# Designing a minibinder against a bacterial Mrr domain protein

The site on this target, a bacterial type IV restriction endonuclease Mrr domain-containing protein, poses a problem of mixed chemistry. Its helices expose a nonpolar patch bordered by lysines, serines and an aspartate. A binder must cover a surface that prefers to be dry while accommodating neighbours that are costly to strip of water. All structures and effects on binding described here come from computation rather than experiment.

Target sequence: MRIPMLTENDVIKFVCKQLEKEGFEISQQLNTSQVGIDIIAQSKSGSQCYVEAKGATSSKFWSSRFEKGFSKSQVKTHIGVALVAAFKVKDTYPEHESIIAIPNNDSHRQMVQSMRGPIKASGIKVWLISNDGRVDKFI

Starting binder, 78 residues: DDDDDDDVERLFRRVMRKLEGMSPAVRKILIAFVKAYLRVVRDDGDDDGDDDDDDDDDLISFLNVVLEYLEEYERKRR

Modelled complex:
Amino acid sequence: MRIPMLTENDVIKFVCKQLEKEGFEISQQLNTSQVGIDIIAQSKSGSQCYVEAKGATSSKFWSSRFEKGFSKSQVKTHIGVALVAAFKVKDTYPEHESIIAIPNNDSHRQMVQSMRGPIKASGIKVWLISNDGRVDKFI
Amino acid sequence: DDDDDDDVERLFRRVMRKLEGMSPAVRKILIAFVKAYLRVVRDDGDDDGDDDDDDDDDLISFLNVVLEYLEEYERKRR
């Protein structure tokens, strides 16, 4: 099923499905109203995966941005915040995976591509989530 | 002697000074993030007609997030 514009909750749902397909067990899955790391999962070997998710639009129906995409400025801010959060995980738990999951669209892709060098150097992974739920492990 | 344009510079200097107190590995990565973010903000100055586009606001937001992390890091090491 194709979703026209992914909310953060949509991205979280697709990422959890992908992690379960890869054999991870989801130990934490938060929605946008909850504080904390969006997704935590464990493999059968005991390694952990921490995911920060961002959507392409607001999930709040009363927001002026509901069903309107985030601006380029907002995408930059959202990705900057996600990068720092993901780095905190990697700094604290260097043995675990730290992933940023974002919509597979031009604005999000271009932003992380422009920062590809330091993202790779940090060990952070970037997943692009298509509107039909396909996951591209982009970095 | 108003320094209206210095808010970004002042914030940047605070971030860089705190980064000097971090381990070499952390400092290297975070400096690389800051430099890459700066390049993206300045290079992405095209006119897309979005009223919310303000390069200084984007940079201030990012630098504050980095600063909050560095301050949290310092508190945990006490």

The binder meets the target through its second and third helices. Every mutation is in the binder, and each trial is made from, and compared with, the best design so far.

1. Ala32→Phe is predicted to be very harmful. The alanine, on helix 2, rests against target Pro118, and with phenylalanine there the binder has no reliable placement. Probably the gap fits a methyl group but not a ring.

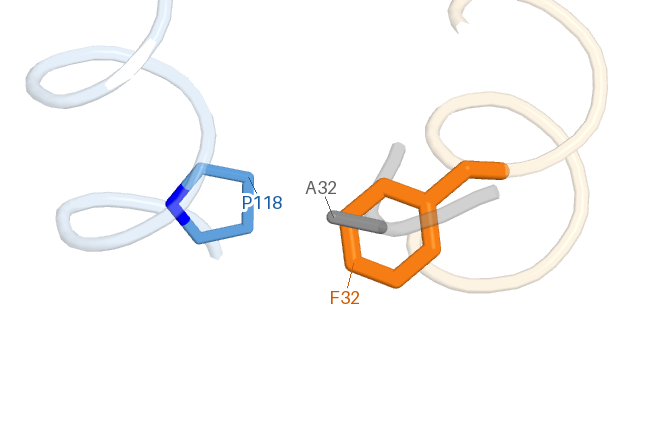
Ala32→Phe beside target Pro118, with the old side chain gray, the new one orange and target residues blue. The close-ups each come from a single predicted structure, whose polar contacts are dashed; the text goes by what most predictions agree on, which may be fewer bonds.

2. Tyr69→Met is predicted to be harmless, but brings no gain and is not kept. The tyrosine, on helix 3, lies against target Val84, Phe87 and Lys88 and hydrogen-bonds to Asp91. Methionine retains Val84 and Phe87, while binder Tyr73 takes over the bond to Asp91, which may explain the tolerance. Elsewhere, binder Tyr37 loses its hydrogen bond to the backbone of target Lys76.

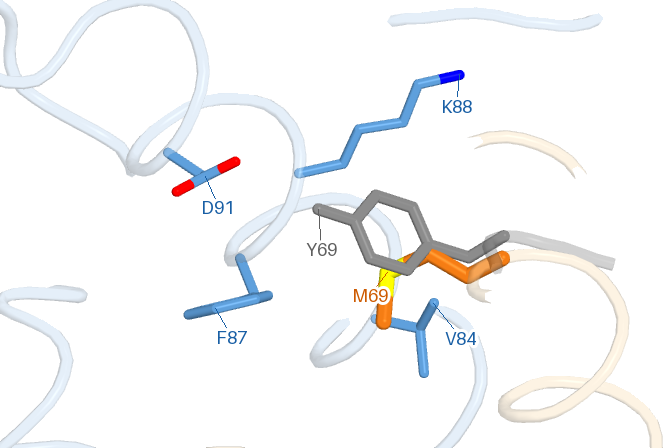
Tyr69→Met with target Val84, Phe87, Lys88 and Asp91.

3. With Val26→Thr, Asp46→Ala and Glu72→Gln together, computed binding goes down sharply. Val26 originally touches target Phe87, Glu72 forms a salt bridge with target Lys88, and Asp46 has no steady partner. The variant's position is uncertain. A hydroxyl beside the ring or the lost charge pair could be responsible, but the effects cannot be separated.

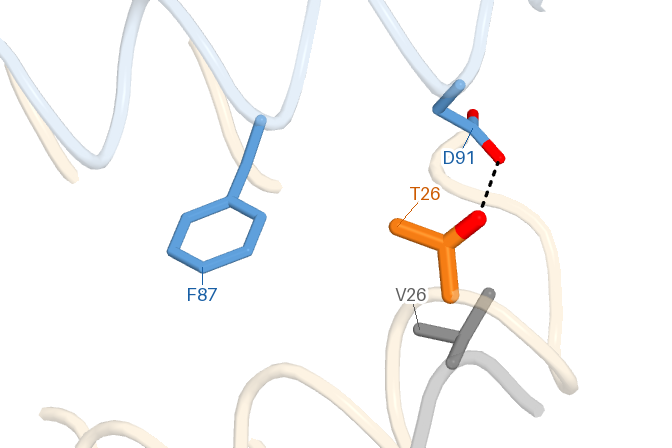
Val26→Thr with target Phe87 and Asp91.

4. Tyr37→Glu is predicted to impair binding severely. This helix 2 tyrosine lies against target Lys76, Met111 and Met115 and hydrogen-bonds to the Lys76 backbone. No dependable complex emerges with glutamate, which plausibly fails because it supplies neither the ring nor the hydroxyl and brings charge close to the methionines.

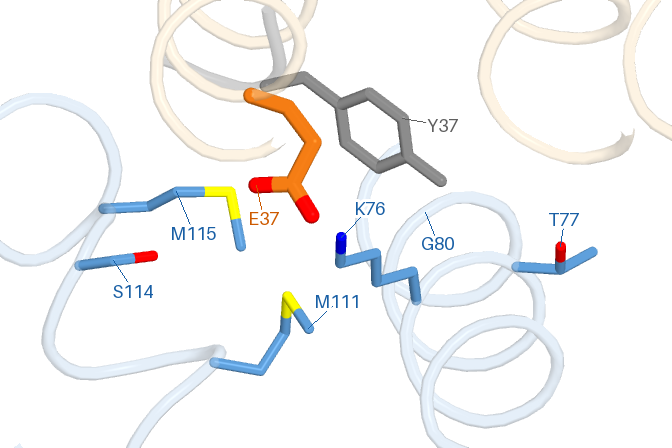
Tyr37→Glu with target Lys76, Met111, Met115 and their neighbours.

5. The combination of Phe33→Leu, Arg39→Val and Phe62→Asn is predicted to be very harmful. Phe33 sits among target Phe87, Pro118, Ile119 and Ile124, Arg39 hydrogen-bonds to the backbone of target Ser114, and Phe62 covers target Gly80. The variant has no well-defined binding mode. Removing a ring from each contacting helix probably hollows out the interface, though no single mutation can take the blame.

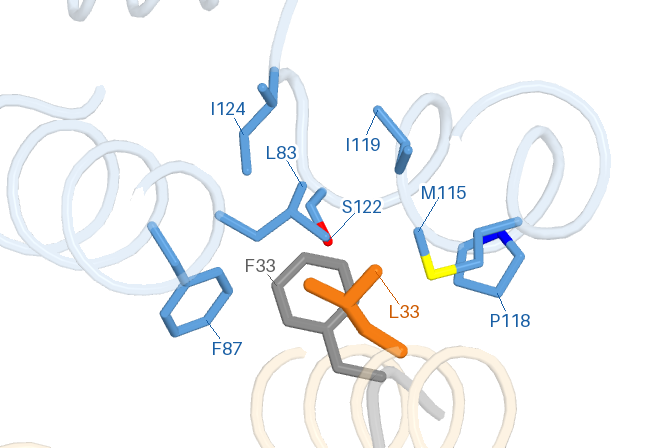
Phe33→Leu amid target residues including Phe87, Pro118, Ile119 and Ile124.

6. Leu30→Lys sends computed binding steeply down. The leucine, on helix 2, helps cover target Phe87, and the lysine variant cannot be placed with confidence. The likely cost is that of holding a charged amino group against a nonpolar surface.

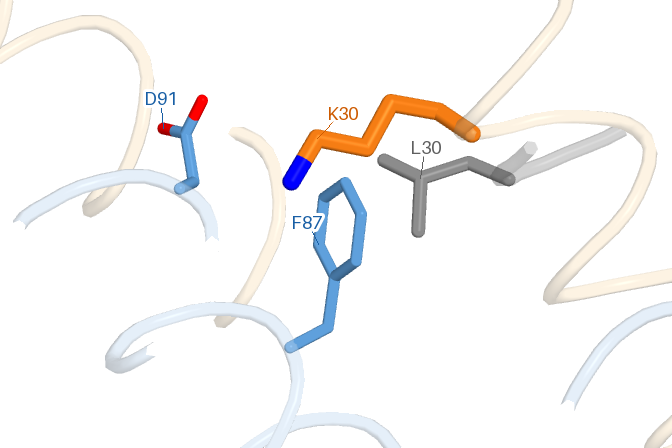
Leu30→Lys, laid onto the earlier design's pose, with target Phe87 and Asp91.

7. Leu30→Trp is predicted to impair binding, though less than lysine does. Leucine's contact with target Phe87 again gives way to an uncertain arrangement. Tryptophan is largely nonpolar but much bulkier, which suggests that shape matters here as well as hydrophobicity.

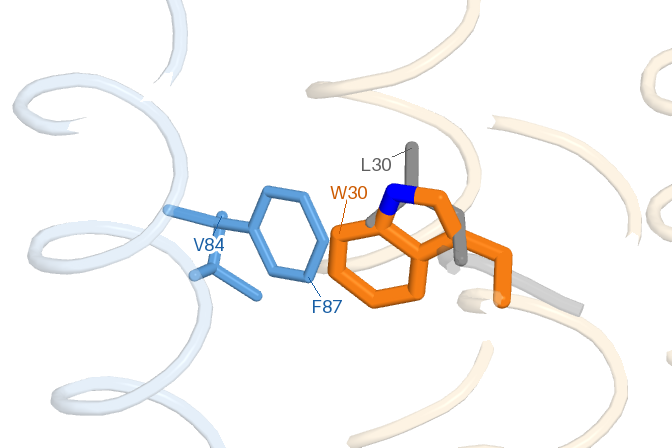
Leu30→Trp with target Val84 and Phe87.

8. Phe33→Leu on its own is predicted to be harmful. Leucine presumably cannot fill the space between target Phe87, Pro118, Ile119 and Ile124 as the ring does, and the binder's placement becomes doubtful. The loss is smaller than in trial 5, so one or both of the other mutations there probably add damage.

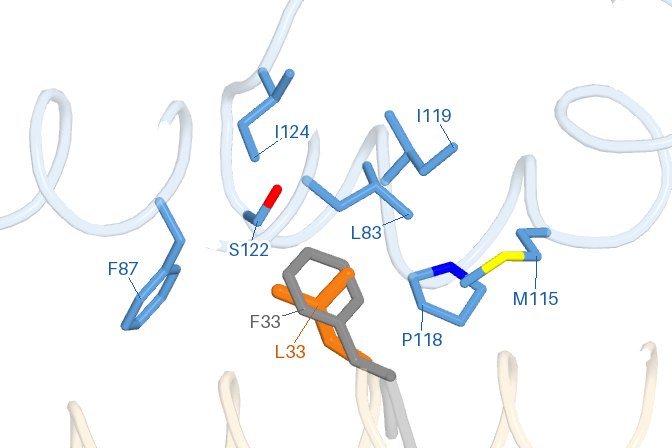
Phe33→Leu with target Phe87, Pro118, Ile119, Ile124 and nearby residues.

9. After Ala36→Phe, computed binding falls a long way. The alanine, one helical turn from binder Ala32, meets target Met115, and the variant yields no trustworthy complex. As in trial 1, a large ring seems to wedge apart closely fitting helices.

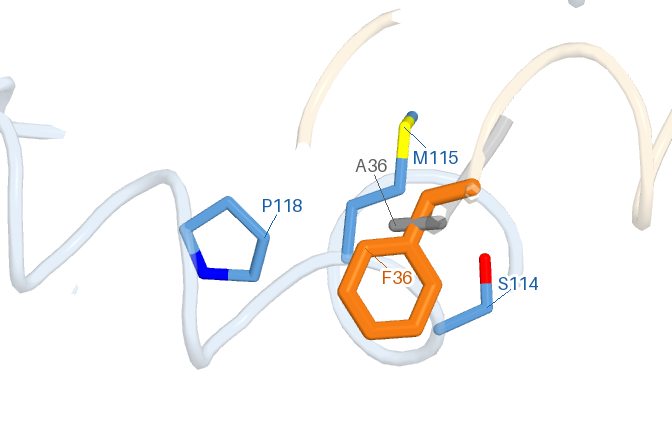
Ala36→Phe with target Ser114, Met115 and Pro118.

10. Together, Phe33→Gly, Asp48→Ala and Asp58→Leu are predicted to impair binding greatly. Beforehand, Phe33 fills its nonpolar hollow, loop residue Asp48 grazes target Lys72, and Asp58 hydrogen-bonds to target Ser73. Afterwards, no contacts can be assigned reliably. Glycine is a natural suspect, since it removes the ring and tends to destabilize helices, but its share is not isolated.

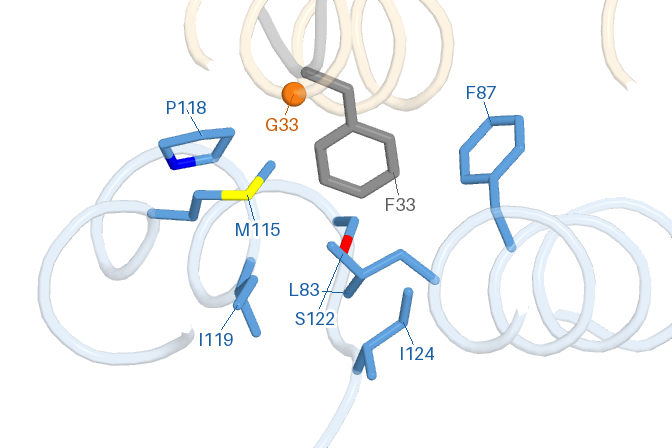
Phe33→Gly, superimposed on the earlier design's pose, with target residues including Phe87, Pro118, Ile119 and Ile124.

11. Tyr69→Asp is predicted to be harmful. Tyrosine's contacts with target Val84, Phe87, Lys88 and Asp91 give way to an unsettled complex. Because methionine is tolerated, the problem is probably that aspartate is too short and polar to cover Val84 and Phe87. It may also repel Asp91.

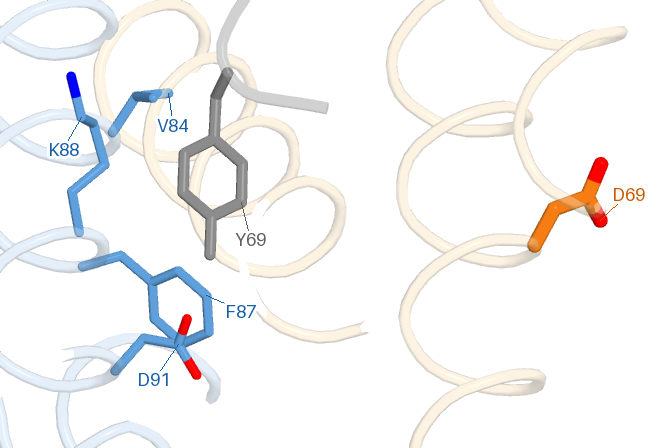
Tyr69→Asp, laid onto the earlier design's pose, with target Val84, Phe87, Lys88 and Asp91.

12. With Ile29→Leu, computed binding goes down. Both isomers reach from helix 2 to target Phe87, Ala121 and Ser122. Binder Phe33 even gains a contact with target Ser122, and binder Asp55 a salt bridge with target Lys76. The contacts do not explain the loss.

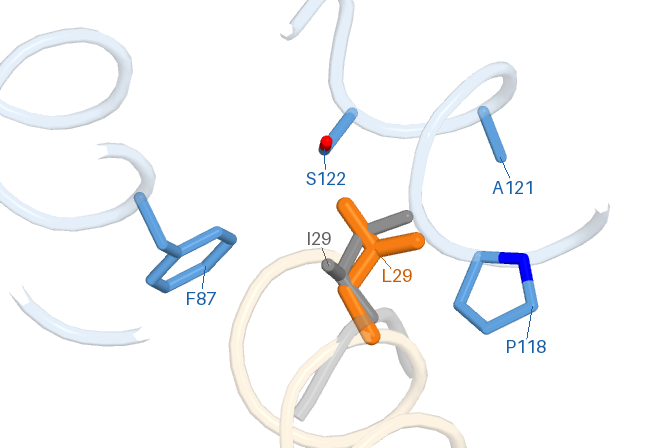
Ile29→Leu with target Phe87, Pro118, Ala121 and Ser122.

13. Leu30→Tyr, Ala32→Lys and Glu72→Gln are jointly predicted to be very harmful. The original residues meet target Phe87, Pro118 and Lys88, respectively, whereas the variant finds no convincing fit. Crowding at positions 30 and 32 would agree with the earlier single mutations, and removing the Glu72 charge may contribute.

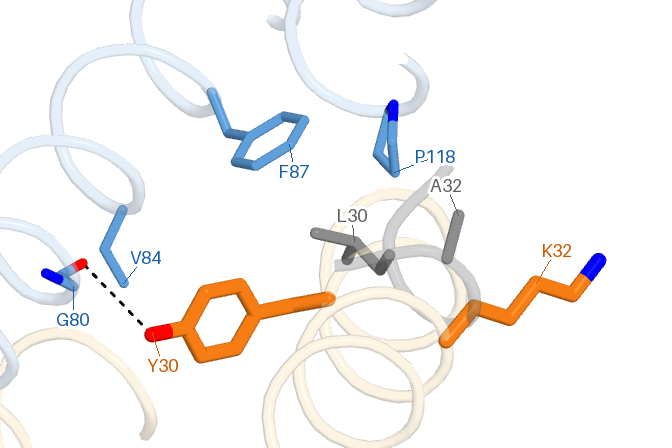
Leu30→Tyr and Ala32→Lys with target Gly80, Val84, Phe87 and Pro118.

14. Combining Leu30→Met, Ala36→Phe and Asp58→Thr drives computed binding far down. Their former contacts, with target Phe87, Met115 and Ser73, can no longer be traced with confidence. Ala36→Phe alone causes a large loss, so this trial says little about the other two.

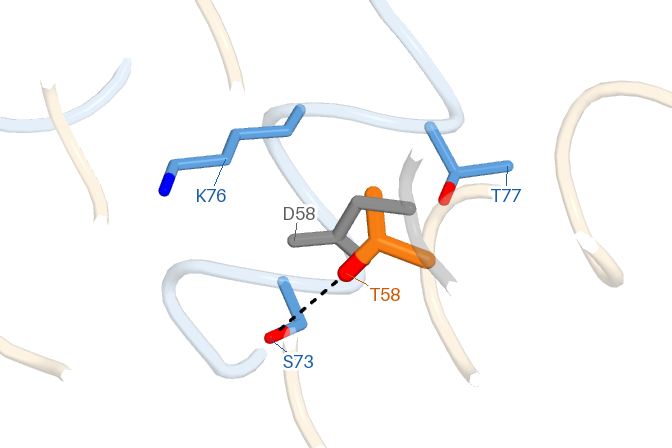
Asp58→Thr with target Ser73, Lys76 and Thr77.

15. Ala25→Arg is predicted to be helpful, and the variant replaces the starting binder as the best design so far. The alanine, on helix 2, makes no lasting contact. Arginine forms a salt bridge with target Asp91 and a hydrogen bond to the backbone of target Ser122. Binder Tyr69 gives up its bond to Asp91, while binder Phe33 gains contact with target Met115 and Ser122. A long, positive side chain apparently reaches the polar rim without crowding the centre.

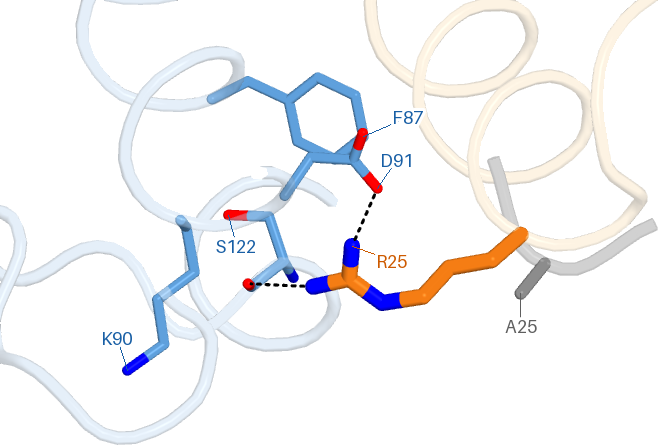
Ala25→Arg with target Phe87, Lys90, Asp91 and Ser122.

16. Tyr37→Phe is predicted to impair binding severely and is discarded. Only the hydroxyl that bonds to the backbone of target Lys76 is removed. A ring remains available for target Met111 and Met115, yet the binder's position becomes uncertain. The hydroxyl therefore appears important, although trial 2 loses that bond without harm, so the bond may not be the whole explanation.

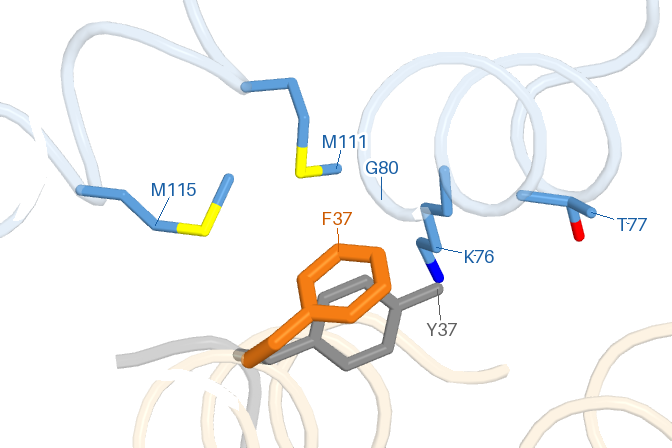
Tyr37→Phe with target Lys76, Thr77, Gly80, Met111 and Met115.

17. Together, Val8→Ile, Asp51→Ser and Asp58→Ala are predicted to improve binding, and all are kept. Positions 8, in helix 1, and 51, in the loop, have no steady target contact before or after. Asp58, on helix 3, hydrogen-bonds to target Ser73 and pairs with target Lys76, whereas alanine rests on target Thr77. Binder Asp55 now bonds to Ser73, and binder Tyr37 and Val40 gain contact with target Gly80 and Lys76, respectively. Binder Asp47 loses a salt bridge with target Lys72, but the binder's own Lys76 no longer lies near the like charge of target Lys88. Closer packing and less repulsion may explain the gain, which cannot be assigned to any one mutation.

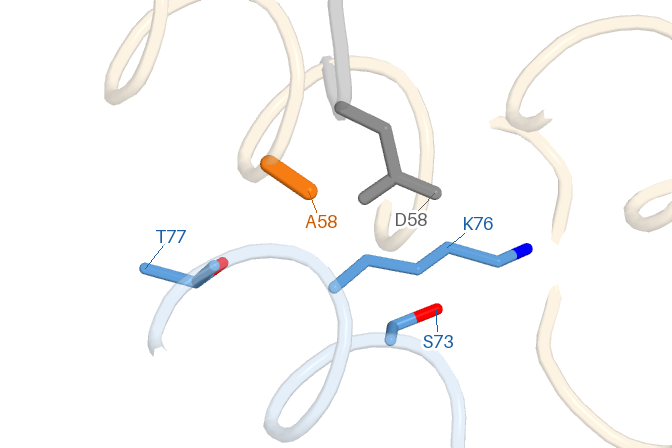
Asp58→Ala with target Ser73, Lys76 and Thr77.

The best design overall comes from trial 17 and carries Val8→Ile, Ala25→Arg, Asp51→Ser and Asp58→Ala. It is predicted to bind far better than the starting binder, and its interface is modelled with confidence.

Final sequence: DDDDDDDIERLFRRVMRKLEGMSPRVRKILIAFVKAYLRVVRDDGDDDGDSDDDDDDALISFLNVVLEYLEEYERKRR

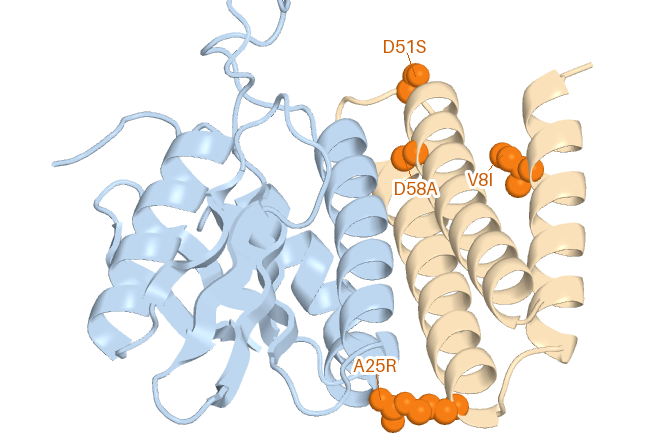
The whole final complex, with the target pale blue, the binder pale orange and side chains that differ from the start as orange spheres.

The predictions favor a closely fitted nonpolar face on binder helix 2. Val26, Ile29 and Leu30 gather around target Phe87, Phe33 fills the adjoining hollow, and small side chains at 32 and 36 leave room for target Pro118 and Met115. Binder position 37 favors tyrosine, hydroxyl included. On helix 3, Phe62 and Val65 cover the region around target Gly80 and Val84, and position 69 accepts a sizeable, mostly nonpolar residue such as tyrosine or methionine.

At the rim, the modelled interface pairs opposite charges, binder Asp55 with target Lys76 and binder Glu72 with target Lys88, though neither pair is tested alone. Arginine at binder position 25 is predicted to help, but it is not among the final complex's steady contacts, where Tyr69 again bonds to target Asp91. The predictions argue against bulky rings at binder positions 30, 32 and 36, against lysine at 30 or acidic residues at 37 and 69, and against assuming that conservative mutations at 29, 33 or 37 are safe.